# A nanobody against ribosomal protein bS16, side chain by side chain

The starting design was a nanobody that sat with its CDR3 loop along a strand of bS16, a protein of the small ribosomal subunit from Bacillota. All structures and binding effects described here were computed, not measured.

Target sequence: MAVKIRLKRMGAKKQPYYRIVVADERTARDGKSIALLGHYKPVGEKSVEIDAEKAKEWLNKGAKPTDTVAKLFKQNGITK

Starting nanobody: EVQVVESGGGLVQPGGSLRLSCAASGFNFNDKYSVVGWYRQAPGNQHERVAIISYRGRTLYPDSVKGRFTISRDNAKNTGYLQMNSLKSEDTAVYYCATGYLTRGVLYLSYWGQGTQVTVSS

Computed backbone of the complex, before any changes:
């Protein structure tokens, strides 16, 4: 319950770009993520790049995706 | 279980050629939405897409490799390939194969190999 899967915004451009990261709920704002699961580009040439095997492992360990990440996982065929 | 395994990396001189293979299991290259991609990552850099091929055979390359690299796929063997010609030192990286789907104009890449090292040095 202390571990979340969330988007971390990258860059200052008009075209947002995100990393999909595993982070401790208590320290997530302070910077260091526990793991990198992928990348999300929501505009332009849209892409969702996720390491599905690694994502499933973290879900099985009880990591909780945010609503946005859960939707990306579903669209990418990733379930527990 | 989906597995993606790259092979064919190695040490090669500038101007040389190398052919990488990407063997997949548990993922069906005959799915009409399937895509195969090759990415690379040099130390300290973000990963870079170097080739994508759709089920129908449409390909995309960044300018840095266009004309030198060719992606292909053999759907019956569940295998993708990257032919790399006229190699330069800046092509030195770990090369990763990725598989997934292209649907509704969105590229989804879900399954990644462990990578194969390509070193271009004299």
């Amino acid at each position: 319950m202390a571990v979340k899967i969330r988007l971390k915004r990258m860059g200052a451009k008009k075209q947002p770009y995100y990393r999909i990261v595993v982070a401790d709920e208590r320290t997530a704002r302070d910077g260091k993520s526990i793991a990198l699961l992928g990348h999300y580009k929501p505009v332009g040439e849209k892409s969702v790049e996720i390491d599905a095997e690694k994502a499933k492992e973290w879900l099985n360990k009880g990591a909780k995706p945010t609503d946005t990440v859960a939707k990306l996982f579903k669209q990418n065929g990733i379930t527990k | 279980e989906v597995q993606v395994v790259e092979s064919g990396g190695g040490l090669v001189q500038p101007g040389g050629s190398l052919r990488l293979s990407c063997a997949a299991s548990g993922f069906n290259f005959n799915d009409k939405y399937s895509v195969v991609g090759w990415y690379r990552q040099a130390p300290g850099n973000q990963h870079e897409r170097v080739a994508i091929i759709s089920y129908r055979g449409r390909t995309l390359y960044p300018d840095s490799v266009k004309g030198r690299f060719t992606i292909s796929r053999d759907n019956a063997k569940n295998t993708g390939y990257l032919q790399m010609n006229s190699l330069k030192s800046e092509d030195t990286a770990v090369y990763y194969c990725a598989t997934g789907y292209l649907t509704r104009g969105v590229l989804y890449l879900s399954y990644w190999g462990q990578g194969t090292q390509v070193t271009v040095s004299s």

Residues are numbered sequentially along each chain, not by an antibody scheme.

In CDR3, L107, L109 and S110 formed backbone hydrogen bonds with the backbone of target K46, V48, I50 and A52. Binder V106 and Y111 flanked this stretch, while Y108 lay between the target's strand and a helix carrying Q75 and N76. Framework residues Y39, H47, R49 and W112 gathered around target E49, with R49 supplying a salt bridge. Binder E1 sat near a like charge, target E53.

## The CDR3 stretch along the target strand

The first candidate, Y111→R, came out far behind the starting design in the prediction. The tyrosine had rested against A52 in a target helix, and with arginine the nanobody could not be placed reliably. A flat ring probably covered alanine's small nonpolar side chain better than a flexible, charged group could.

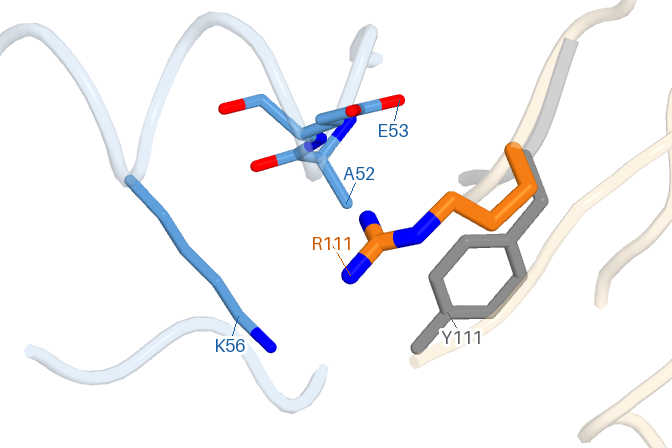
Y111→R overlaid on the earlier pose, with the old side chain in gray, the new one in orange and target A52, E53 and K56 in blue. Here and below, any dashes link polar atoms that lie close in one sampled model; some don't hold up in repeat predictions, and the text doesn't count them.

L107→I + S110→I was predicted to bind much worse. Binder L107 had touched target S47, and S110 had hydrogen-bonded to target N76, but this candidate had no dependable pose. Isoleucine moved a branch next to the backbone at 107 and removed the hydroxyl at 110. Either could have been responsible.

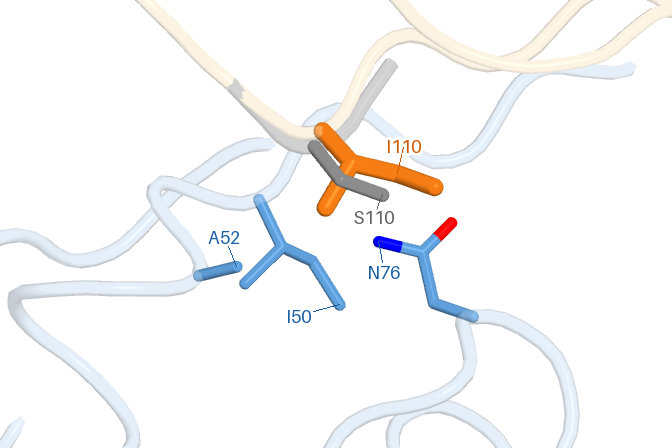
S110→I overlaid on the earlier pose, beside target I50, A52 and N76.

With Y108→S, predicted binding was far weaker. The tyrosine had spanned target V48, Q75 and N76, and without it no convincing complex emerged. Serine kept a hydroxyl but was presumably too short to bridge the strand and the helix.

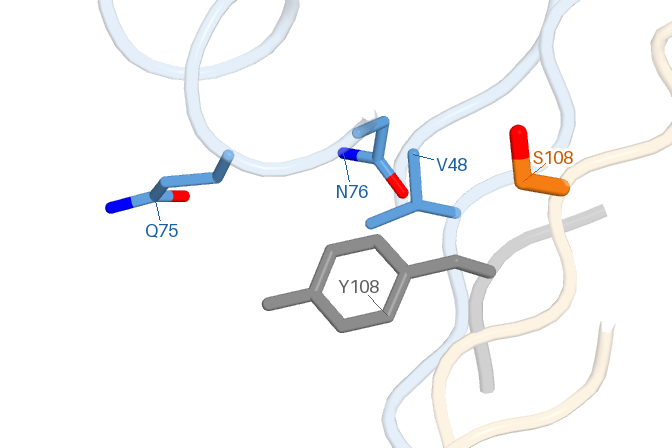
Y108→S with target V48, Q75 and N76.

L109→I came out ahead in the prediction and became the current lead. Like leucine, isoleucine paired its backbone with target V48 and I50 and leaned against E49. It also gained a hydrogen bond from its backbone to target N76. Side chains that branch at the first carbon tend to favor extended strands, so isoleucine may have steadied this segment while keeping it hydrophobic.

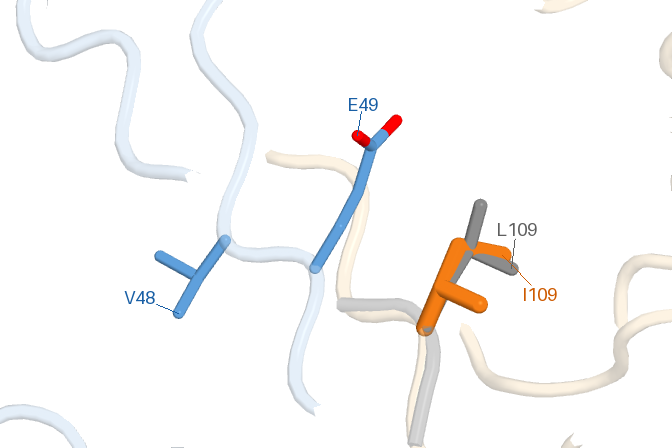
L109→I with target V48 and E49.

## CDR3 outside the contact patch

Added to that lead, T103→K was predicted to bind better, and the current lead now carried both I109 and K103. Neither threonine nor lysine made a lasting contact with the target, so the contacts did not explain the gain. An effect on loop shape or overall charge was possible but unconfirmed.

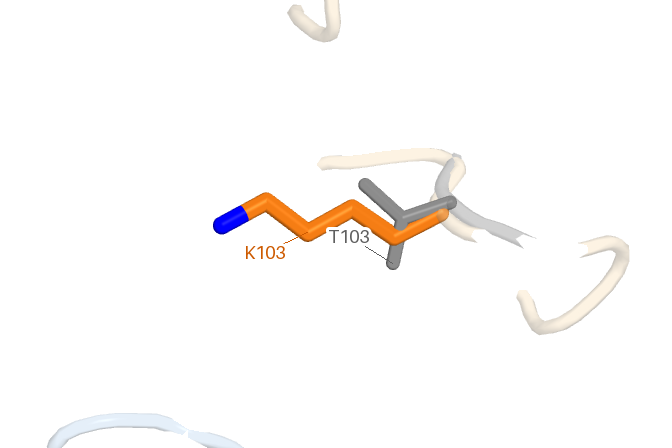
T103→K, with no target residue close enough to be drawn.

## Between the target's strand and helix

L107→E + Y108→Q fell far behind the current lead in the prediction. The old side chains had covered target S47, V48, Q75 and N76, whereas the new pair gave no trustworthy pose. Losing two neighboring nonpolar surfaces was a plausible cause, although their shares could not be separated.

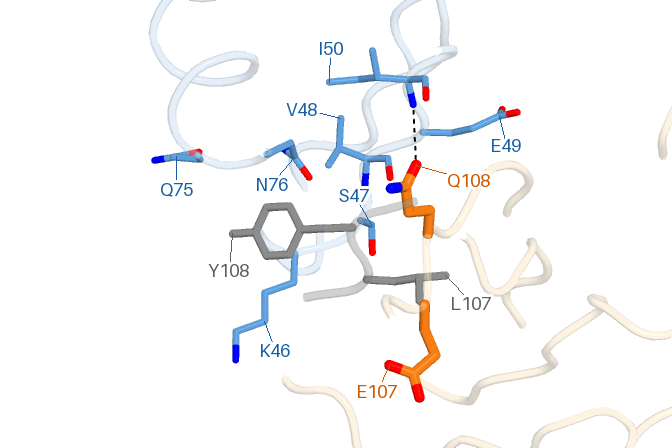
L107→E + Y108→Q with target K46 through I50, Q75 and N76.

I109→N was expected to hurt binding badly. Isoleucine had lain against target E49 amid the backbone pairing, and asparagine left the nanobody's placement uncertain. The two residues are of broadly similar size, which suggested that hydrophobicity or strand preference mattered more than bulk alone.

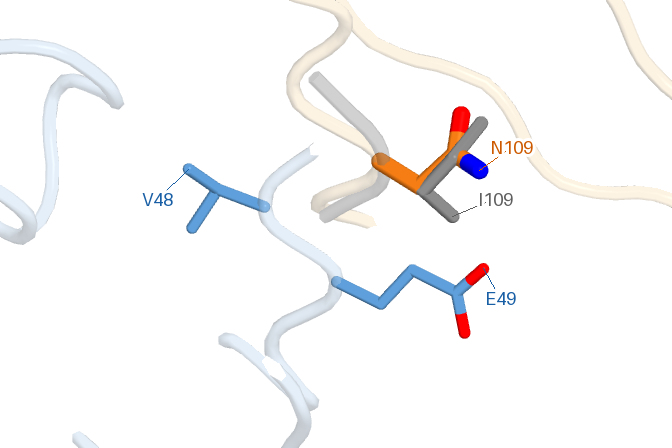
I109→N with target V48 and E49.

For I109→S, predicted binding was much weaker. Serine could in principle have made the same backbone bonds to target V48 and I50, yet no reliable arrangement was found. With leucine and isoleucine accepted and two polar residues disfavored, the pairing seemed to need support from a hydrophobic side chain.

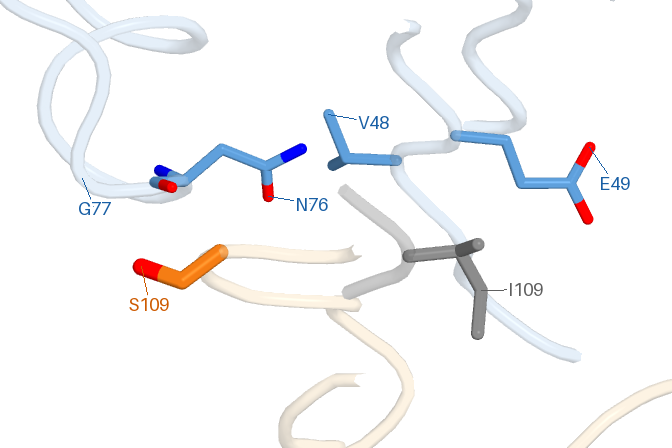
I109→S overlaid on the earlier pose, near target V48, E49 and N76.

Y108→V was predicted to bind far worse. The ring's contacts with target V48, Q75 and N76 gave way to an unresolved complex. Valine is hydrophobic and suits strands, but like serine it probably lacked the reach to meet the helix.

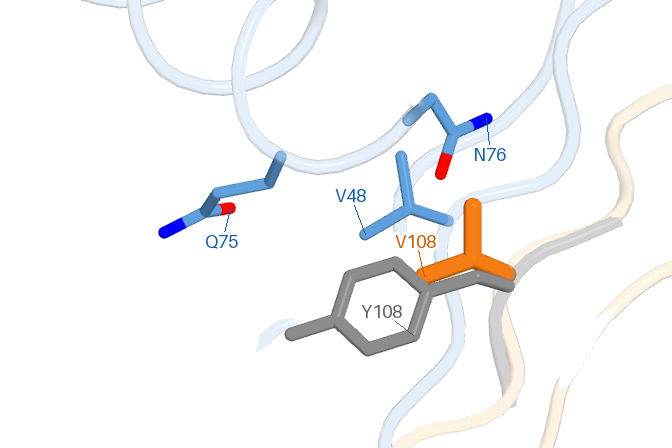
Y108→V overlaid on the earlier pose, facing target V48, Q75 and N76.

N30→S + Y108→R came out ahead in the prediction, and both replacements joined I109 and K103 in the current lead. Binder position 30, in CDR1, had no persistent target contact before or after. Arginine kept tyrosine's packing against target V48, Q75 and N76 and added hydrogen bonds to Q75 and N76. Its chemistry offered a likely reason: the hydrocarbon stem can lie along a nonpolar surface while the tip donates hydrogen bonds to glutamine and asparagine. This candidate alone, however, could not assign the gain to either replacement.

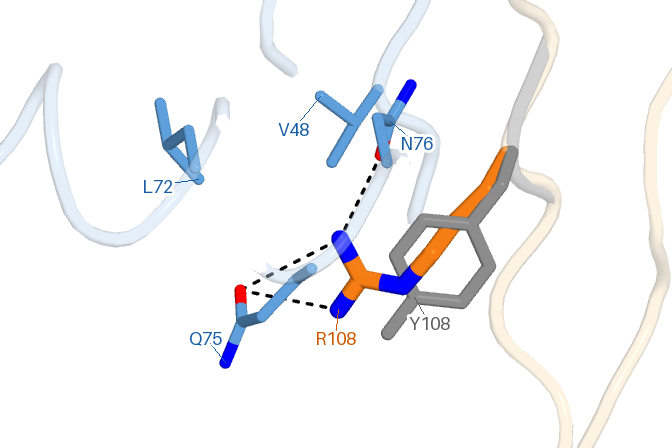
Y108→R with target V48, L72, Q75 and N76.

R108→V made predicted binding far weaker. Arginine had both touched target V48 and bonded to the helix, while valine again yielded no credible pose. A short side chain with no polar tip apparently could not stand in for either arginine or tyrosine.

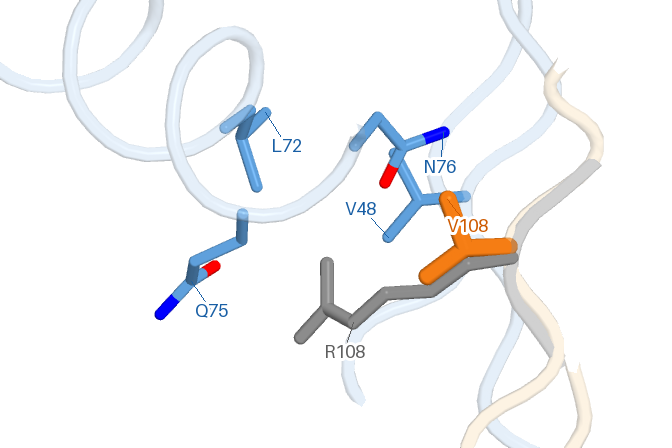
R108→V overlaid on the earlier pose, with target V48, L72, Q75 and N76.

The pair L107→V + S110→H was expected to hurt greatly. In the current lead, binder L107 lay against target S47, and S110 hydrogen-bonded to target N76, including its backbone, as well as to the backbone of A52. The candidate could not be positioned with any certainty. Histidine may have been too large for serine's place, but the shortened side chain at 107 was also a possible cause.

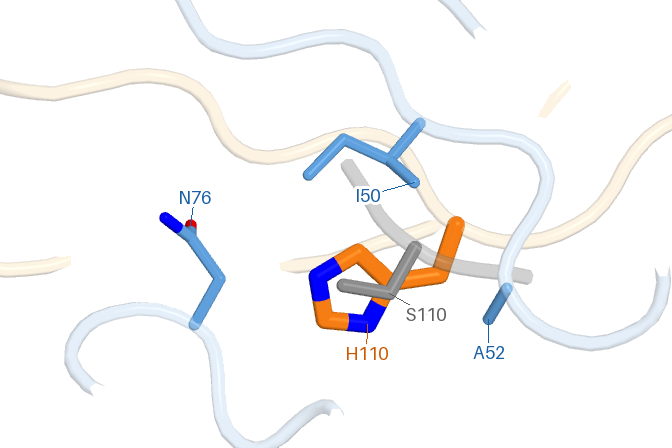
S110→H with target I50, A52 and N76.

V36→L + R108→F finished far behind in the prediction. Binder position 36, in CDR1, made no steady contact with either side chain. Phenylalanine still rested on target V48, Q75 and N76, but its ring could not supply arginine's hydrogen bonds. That loss probably contributed, though an indirect effect of the larger residue at 36 could not be excluded.

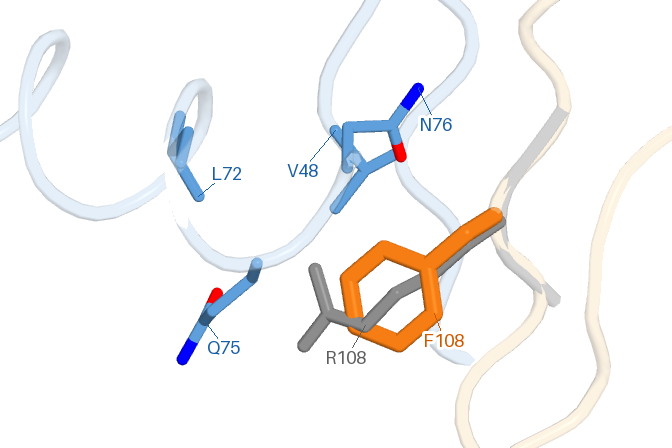
R108→F with target V48, L72, Q75 and N76.

The R108→L candidate was predicted to bind much worse. No well-defined complex replaced the one in which arginine had bonded to target Q75 and N76. Leucine reaches farther than valine, so a little more nonpolar length was evidently not enough for this partly polar site.

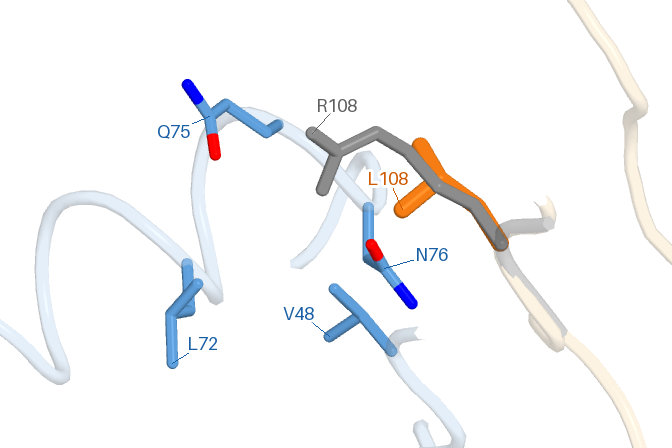
R108→L overlaid on the earlier pose, among target V48, L72, Q75 and N76.

With L107→V alone, predicted binding was far weaker. Leucine had paired with the backbone of target K46 and V48 and packed against S47, and valine left the pose in doubt. This replacement was thus sufficient for a large loss without histidine at 110. Leucine's longer side chain, which branches farther from the backbone, may have fitted over S47 in a way valine could not.

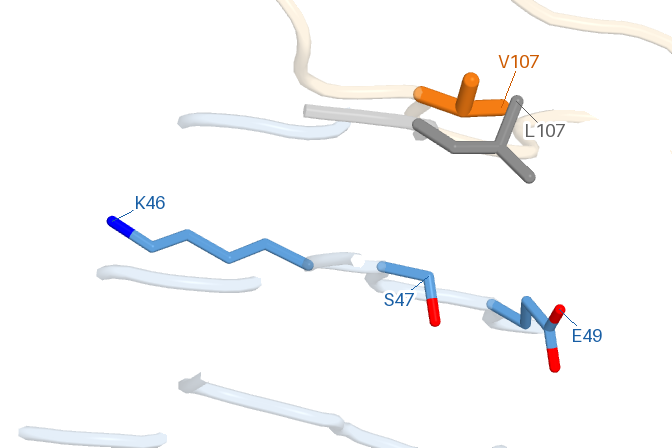
L107→V overlaid on the earlier pose, beside target K46, S47 and E49.

R108→Y, which restored the starting residue, came out behind in the prediction, though by less than the other replacements of R108. Tyrosine retained the packing on target V48, Q75 and N76 but lost the hydrogen bonds to the latter two. Because binder S30 stayed in place, this comparison isolated an advantage for arginine, most plausibly from those bonds.

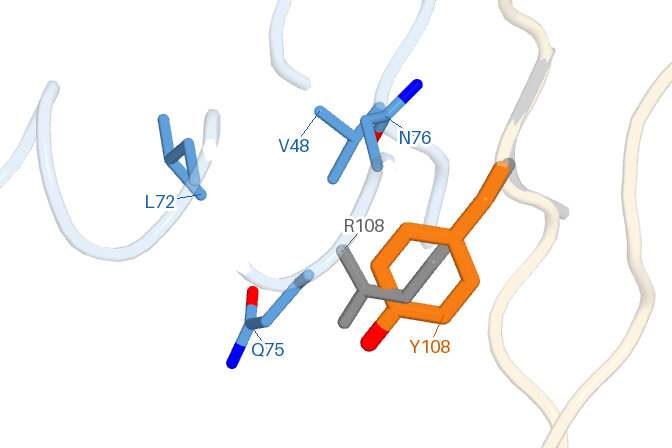
R108→Y with target V48, L72, Q75 and N76.

L107→T + R108→L was predicted to bind far worse. It altered both the side chain over target S47 and the one bonded to target Q75 and N76, and no reliable pose remained. Leucine at 108 had already caused a large loss by itself, so little could be concluded about threonine.

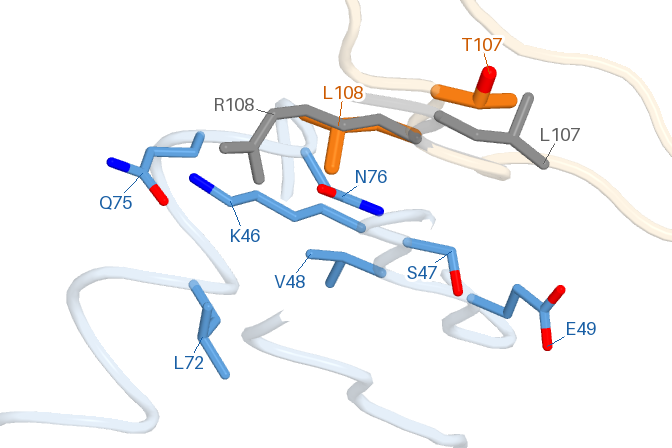
L107→T + R108→L overlaid on the earlier pose, with target K46 through E49, Q75 and N76.

## Beside the target loop at K46

V106→K was expected to hurt substantially. Valine had nestled against target K46, whereas lysine produced no settled placement. Setting one positive side chain beside another may have turned a small packing contact into repulsion.

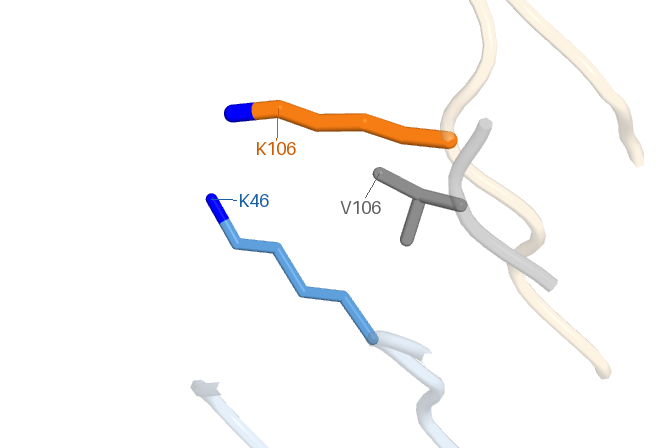
V106→K with target K46.

V106→Y came out far behind in the prediction. Tyrosine kept the contact with target K46, extended it to S47 and V48, and hydrogen-bonded to Q75. Meanwhile, binder R108 lost its hydrogen bonds to target Q75 and N76. The larger residue appeared to compete with arginine for the same patch, so its extra contacts came at a neighbor's expense.

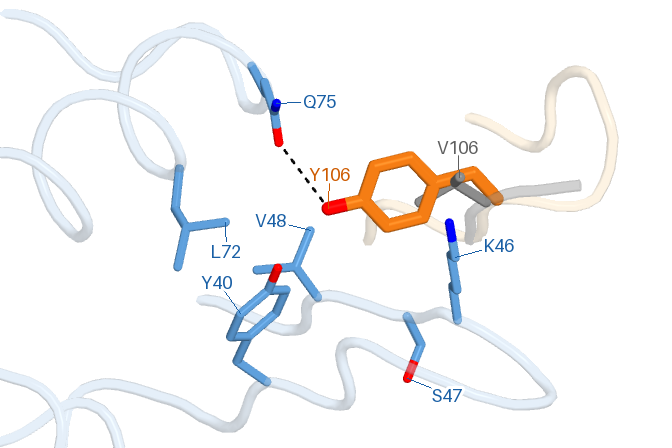
V106→Y with target Y40, K46, S47, V48, L72 and Q75.

## The interface as a whole

The best design carried N30→S + T103→K + Y108→R + L109→I. It was predicted to bind far better than the starting design, and its interface was modelled with confidence.

Final nanobody: EVQVVESGGGLVQPGGSLRLSCAASGFNFSDKYSVVGWYRQAPGNQHERVAIISYRGRTLYPDSVKGRFTISRDNAKNTGYLQMNSLKSEDTAVYYCATGYLKRGVLRISYWGQGTQVTVSS

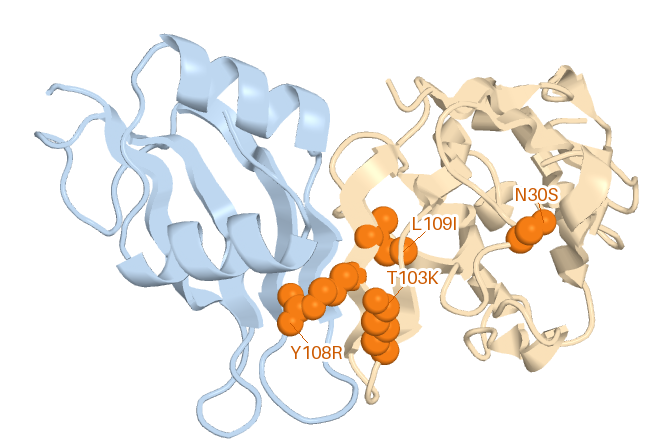
The final complex, with the target in pale blue, the binder in pale orange and side chains that differ from the start as orange spheres.

The predictions favored a binder that paired its CDR3 backbone with the target from K46 to A52 while reaching across to the helix at Q75 and N76. Binder position 108 did best with arginine, which combined length with a hydrogen-bonding tip, and tyrosine was the runner-up. Position 109 called for a hydrophobic residue, with isoleucine ahead of leucine. The models also preferred a compact valine at 106, leucine at 107 and an aromatic tyrosine at 111. The small, polar S110 bonded to target N76, although it was never replaced alone.

Framework Y39, H47 and R49 held target E49 through hydrogen bonds and a salt bridge, while W112 bonded to the backbone of target I50 and ended up against D51. None of these was varied. Away from the interface, binder K103 helped in the prediction for no visible reason, and S30 had no demonstrated effect of its own.

The predictions argued against short or purely nonpolar side chains at binder position 108, polar ones at 109, a shortened one at 107, and positive charge at 106 or 111. They also disfavored bulk at 106 that cost R108 its hydrogen bonds to the target helix.